# Varying a minibinder against UPF0102 protein CBE74_07635

The target is the Corynebacterium UPF0102 protein CBE74_07635.

Target sequence: MKATSSHAPTHGQHPQHLVLGKEGEKIAAQWYQAKGYAVVERNALFPIGELDLVLEAPDGCLVFVEVKTRSTPLYGVGEAITAKKLRKMRKAAYLWLQDKRWLDIRFDAIVVCIARDSSVQITCYEGIDRGAC

Starting binder sequence: MSEIARVILEELPEEQDEGSYEGIREMQEAHERAIERLEAIGSPPARELASLMRRSGKRVFSEYARALRAQ

All structures and changes in binding described here come from a computational model that assesses predicted interfaces, and none is measured.

## Step 1. Positions 48, 49 and 56

The starting binder, the first reference, receives three replacements in helix 3: E to I at position 48, L to K at position 49 and S to A at position 56. E48 forms a salt bridge with target R101, L49 rests against target Y94 and L97, and S56 hydrogen-bonds to target R90.

The variant is less likely to bind, by the model, and is set aside. It has no reliable pose. A charge on a hydrophobic patch or the removal of either polar contact could be responsible.

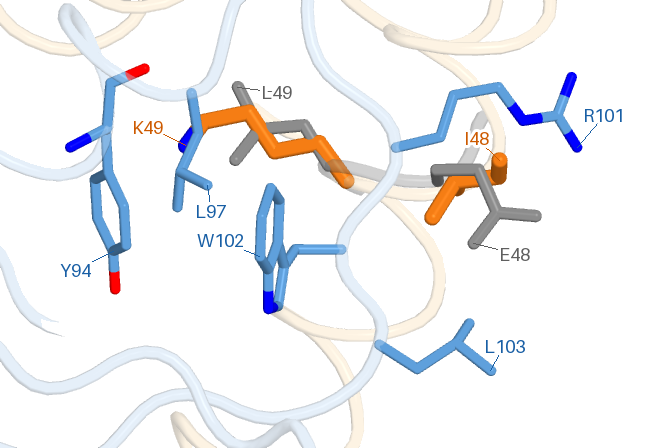
L to K at position 49 and E to I at position 48 are overlaid on the reference pose near target Y94, L97 and R101, with old side chains gray, new ones orange and target residues blue. In every panel, a dashed line is a polar contact in that particular model; the discussion ignores those that don't recur across predictions.

## Step 2. Position 64

The replacement is Y to L at position 64, in helix 3, where the tyrosine makes no lasting contact with the target.

The model finds this design more likely to bind, and it becomes the reference. The leucine makes no lasting contact either. Elsewhere, binder P13 gains a backbone hydrogen bond to target K91, and binder L52 meets target Y94 and W102. Binder R55 loses its hydrogen bond to target L103, while binder R59 no longer lies near the like charge of target R130. The benefit appears indirect, perhaps through a shift in how the helix sits.

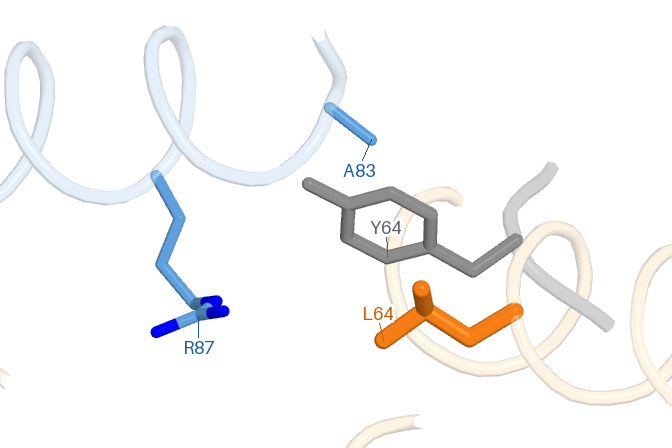
Y to L at position 64 is shown with target A83 and R87.

## Step 3. Position 4

In helix 1, I to Q at position 4 replaces a side chain that lies against target Q98.

Binding becomes far less likely, by the model, and the reference stands. No dependable pose emerges. Glutamine's polar amide may be a poor substitute for the branched hydrocarbon surface of isoleucine.

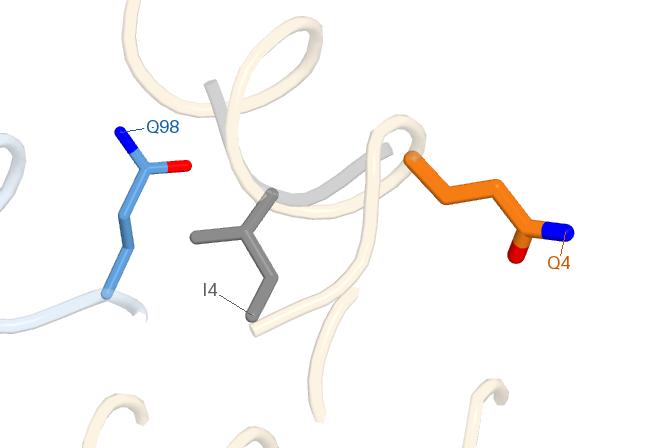
I to Q at position 4 is overlaid on the reference pose beside target Q98.

## Step 4. Position 53

Next comes M to F at position 53, in helix 3. The methionine presses against target Y94.

The model rates the variant far less likely to bind, so methionine stays. The complex cannot be placed with confidence. Both residues are hydrophobic, which suggests that shape matters: a rigid ring may not fit where a flexible chain does.

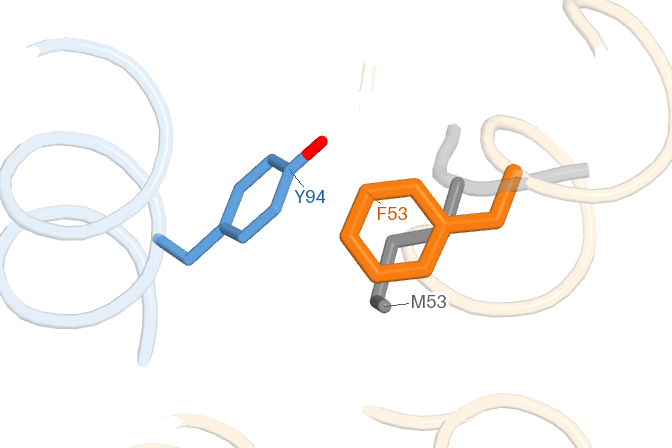
M to F at position 53 is overlaid on the reference pose beside target Y94.

## Step 5. Positions 12 and 45

This step pairs L to N at position 12 with P to L at position 45. L12, in helix 1, contacts target K91 and Y94, while P45, in helix 3, only grazes target Q98.

By the model, the pair makes binding far less likely, and neither is kept. The pose is uncertain. Losing leucine's nonpolar cover over target Y94 is a plausible cause, although position 45 may contribute.

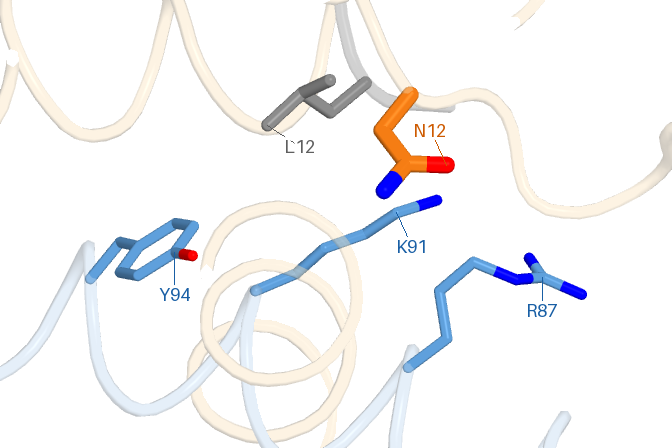
L to N at position 12 is overlaid on the reference pose near target R87, K91 and Y94.

## Step 6. Positions 5, 9 and 16

The replacements are A to R at position 5, L to K at position 9 and Q to V at position 16. In helix 1, A5 makes a backbone hydrogen bond to target Q98 and L9 touches target I48. The loop residue Q16 brushes target R87 and K91.

This variant is far less likely to bind, by the model, and is dropped. It finds no convincing pose. Two added positive charges may suit this lysine- and arginine-rich surface poorly, especially where one displaces a hydrophobic contact.

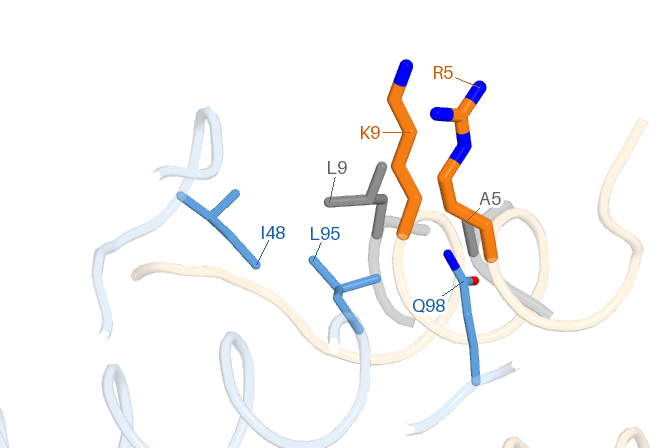
A to R at position 5 and L to K at position 9 are shown with target I48, L95 and Q98.

## Step 7. Positions 18 and 52

Here E to I at position 18 accompanies L to R at position 52. E18, in a loop, forms a salt bridge with target R87. L52, in helix 3, nestles among target Y94, W102 and I105.

The model judges binding far less likely, leaving the reference unchanged. Without a trustworthy pose, two explanations remain: the loss of a charge pair, and the cost of placing arginine in a hydrophobic cluster.

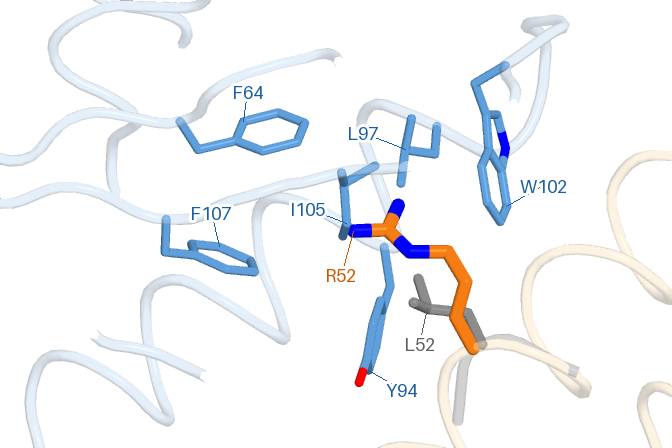
L to R at position 52 is overlaid on the reference pose near target Y94, L97, W102 and I105.

## Step 8. Positions 12, 53 and 60

This variant combines L to V at position 12, M to Y at position 53 and V to K at position 60. L12 lies against target K91 and Y94, M53 against the same tyrosine, and V60, in helix 3, against target R90.

The design is far less likely to bind, by the model, and goes no further. Its placement is unresolved. Valine may be too short, tyrosine may crowd the site as phenylalanine seems to in step 4, and lysine may repel target R90.

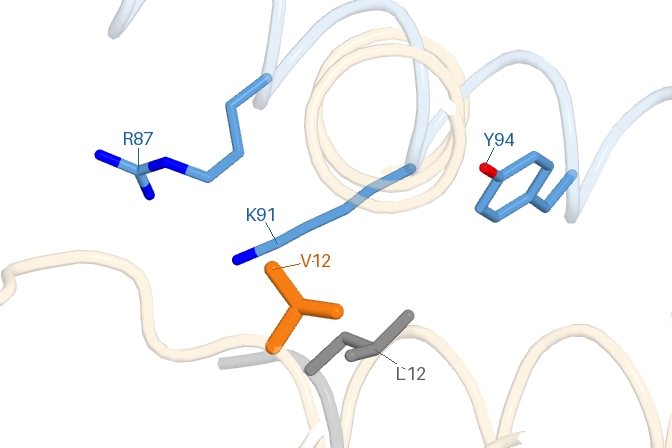
L to V at position 12 is overlaid on the reference pose near target R87, K91 and Y94.

## Step 9. Position 5

A to G at position 5 removes a methyl group from helix 1. The alanine has a backbone hydrogen bond to target Q98.

By the model, the variant is about as likely to bind as the reference, which keeps its alanine. Glycine makes the same hydrogen bond, so the methyl group seems to add little.

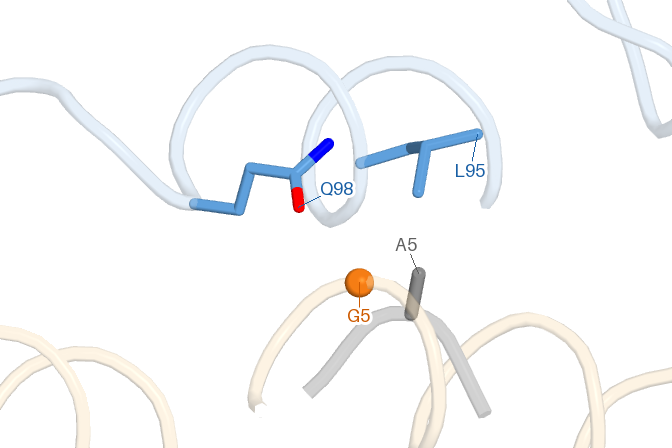
A to G at position 5 is shown with target L95 and Q98.

## Step 10. Position 45

The replacement is P to Q at position 45, where proline has only a glancing contact with target Q98.

Binding is more likely, by the model, and this design becomes the reference. Binder Q45 now rests against target Q98, although binder A5 loses its hydrogen bond to that residue and binder L52 loses contact with target W102. Glutamine's longer reach may outweigh these losses.

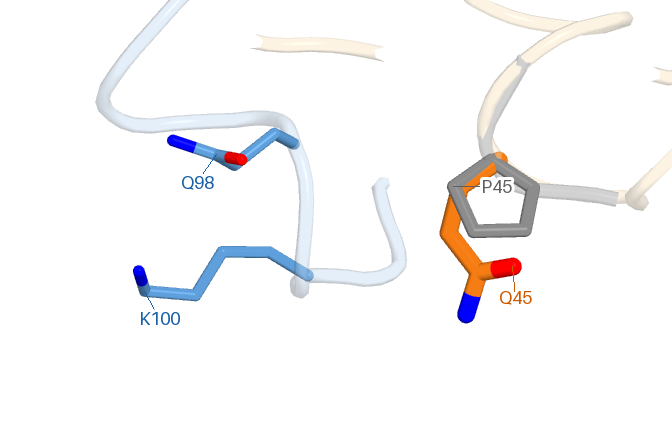
P to Q at position 45 is shown with target Q98 and K100.

## Step 11. Positions 15, 45 and 62

Three replacements enter together: E to N at position 15, Q to E at position 45 and S to I at position 62. The loop residue E15 skims target K84, Q45 contacts target Q98, and S62, in helix 3, has no regular target partner.

The model finds the result far less likely to bind, and the reference holds. There is no reliable pose. Removing an acid near target K84 or adding one beside target Q98 could hurt, but no replacement is isolated.

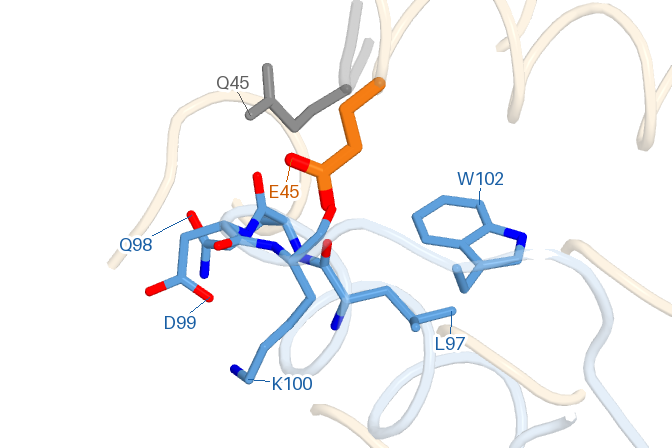
Q to E at position 45 is overlaid on the reference pose near target Q98, D99 and K100.

## Step 12. Positions 18 and 52

This step makes E to D at position 18 and L to E at position 52. E18 pairs with target R87, and L52 now touches target Y94, I105 and A132.

The variant is discarded as far less likely to bind, by the model. Its pose is undetermined. Together with step 7, this suggests that position 52 tolerates neither charge. Both variants also alter E18, however, and the shorter aspartate may fail to reach its partner.

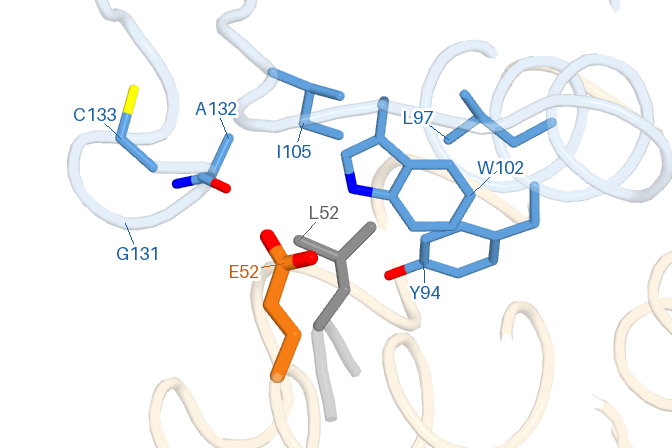
L to E at position 52 is overlaid on the reference pose near target Y94, W102, I105 and A132.

## Step 13. Position 27

In helix 2, M to Q at position 27 changes a residue that leans on target R87.

By the model, binding is far less likely, so methionine is retained. No clear pose results. Since the two side chains are similar in length, polarity is the likely problem: methionine may cover the hydrocarbon part of the arginine or support the binder's own fold.

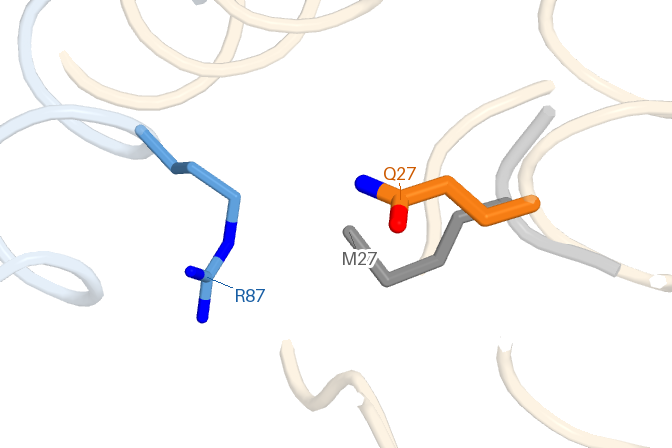
M to Q at position 27 is overlaid on the reference pose beside target R87.

## Step 14. Positions 9, 14 and 55

The replacements are L to A at position 9, E to P at position 14 and R to L at position 55. L9 contacts target I48 and L95, and the loop residue E14 also meets target I48. R55, in helix 3, lightly touches target A132 and C133.

The model rates this combination far less likely to bind, and it is not carried forward. Its contacts cannot be assigned. Alanine may leave a hydrophobic gap and proline may constrain the loop, but the three effects are inseparable here.

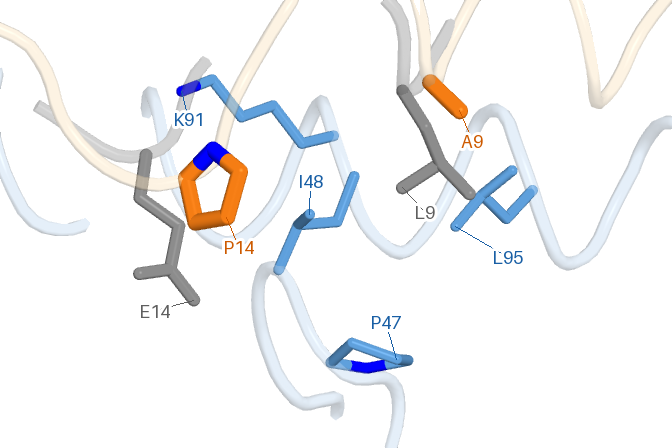
E to P at position 14 and L to A at position 9 are shown with target P47, I48, K91 and L95.

## Step 15. Position 9

L to F at position 9 is made alone. The leucine sits against target I48 and L95.

The phenylalanine variant is far less likely to bind, by the model, and leucine stays. No secure pose is found. The ring may be too bulky, and the earlier variants with lysine and alanine are also consistent with a site that prefers a medium-sized aliphatic residue.

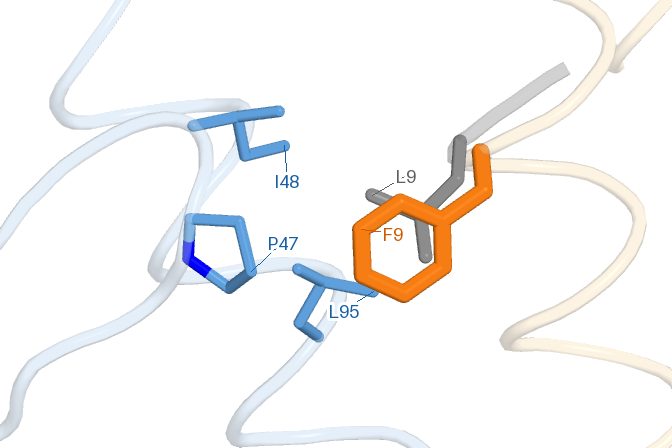
L to F at position 9 is shown with target P47, I48 and L95.

## Step 16. Positions 48 and 64

Helix 3 receives E to M at position 48 and L to Q at position 64. In the reference, E48 lies against target W102 and L64 just reaches target R87.

The design is more likely to bind, by the model, and both replacements enter the reference. Binder M48 keeps the tryptophan contact, while binder Q64 has no lasting partner. Target K91 gains packing from binder I8, trades packing with binder L12 for a backbone hydrogen bond, and loses hydrogen bonds to binder P13 and Q16. Binder E14 gains a backbone hydrogen bond to target R87. Methionine may suit the aromatic ring better than glutamate does, though either replacement could supply the gain.

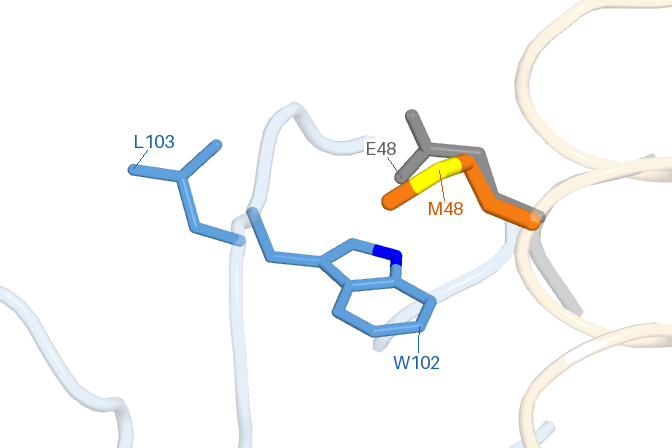
E to M at position 48 is shown with target W102 and L103.

## Step 17. Positions 13, 48 and 56

This step joins P to E at position 13, M to R at position 48 and S to D at position 56. P13, in helix 1, has no persistent target contact, M48 touches target W102, and S56 grazes target Y94.

The model finds binding more likely, and the variant becomes the reference. Binder E13 meets target I48. Binder R48 lies against target W102 and hydrogen-bonds to the backbone of W102 and L103. Binder D56 forms a salt bridge with target R90 and a hydrogen bond to target Y94.

Elsewhere, binder L9 and L12 gain packing against target P47 and K91, respectively, and binder E15 pairs with target K88. Binder I8 loses target K91, and binder E14 loses target I48 and R87. The new polar pairings plausibly explain the gain, but no single replacement can be credited.

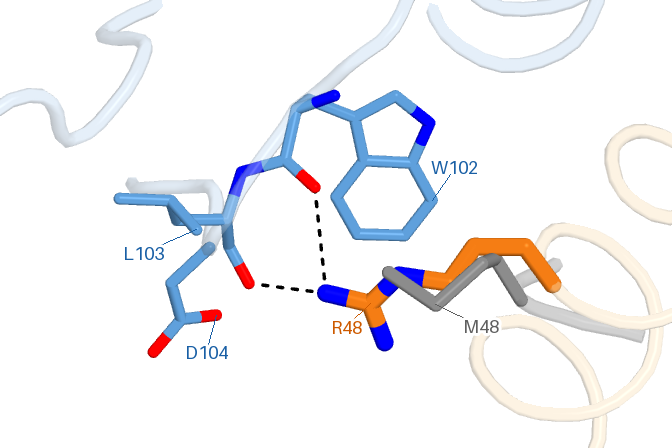
M to R at position 48 is shown with target W102, L103 and D104.

## Step 18. Position 53

M to R at position 53 replaces the methionine that rests on target Y94.

By the model, this variant is far less likely to bind, and the reference is kept. Arginine still contacts the tyrosine, but binder L9 loses target P47 and I48, and binder L12 loses its backbone hydrogen bond to target K91. Like the aromatic residues tried here, arginine may fit poorly in methionine's space, in this case disturbing helix 1.

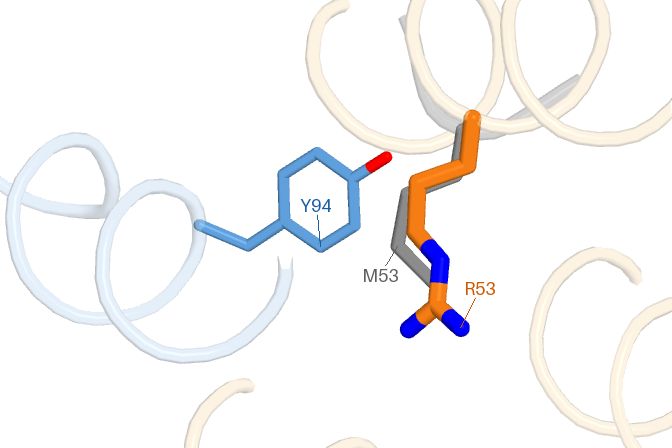
M to R at position 53 is shown with target Y94.

## What the target asks of a binder

The best design is that of step 17, which is far more likely to bind than the start, by the model. It carries E13, Q45, R48, D56 and Q64.

Final binder sequence: MSEIARVILEELEEEQDEGSYEGIREMQEAHERAIERLEAIGSPQARRLASLMRRDGKRVFSEQARALRAQ

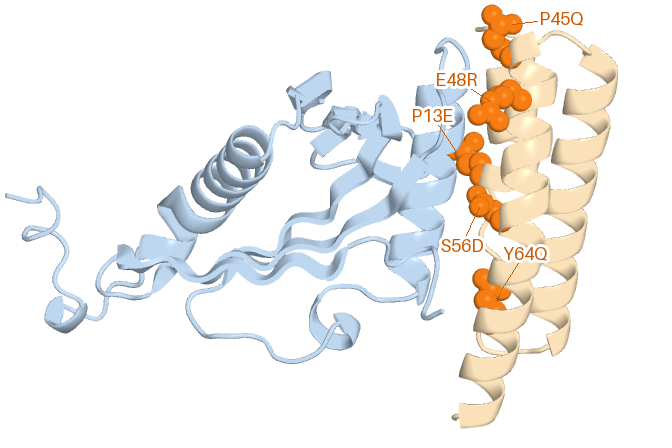
The whole final complex is shown with the target pale blue, the binder pale orange and the side chains that differ from the start as orange spheres.

The predictions favor a closely fitted, largely nonpolar surface around target Y94, supplied by binder I8, L12, H31, L49, L52 and M53. Binder L9 extends it to target P47, I48 and L95, and binder L52 to target W102 and I105. Single replacements give the clearest support for isoleucine at position 4, leucine at 9 and methionine at 27 and 53. The evidence for leucine at 12, 49 and 52 comes from combined replacements.

Around this core, the predictions favor polar side chains with matching partners: glutamine at 45 against target Q98 and, as part of a combined change, arginine at 48 for the backbone of target W102 and L103 and aspartate at 56 for target R90 and Y94. Binder glutamates at 15 and 18 complement the basic stretch from target K84 to K88.

The changes to avoid, by the model, are aromatic rings at 9 or 53, glutamine at 4 or 27, arginine at 53, and probably any charge at 9, 49 or 52.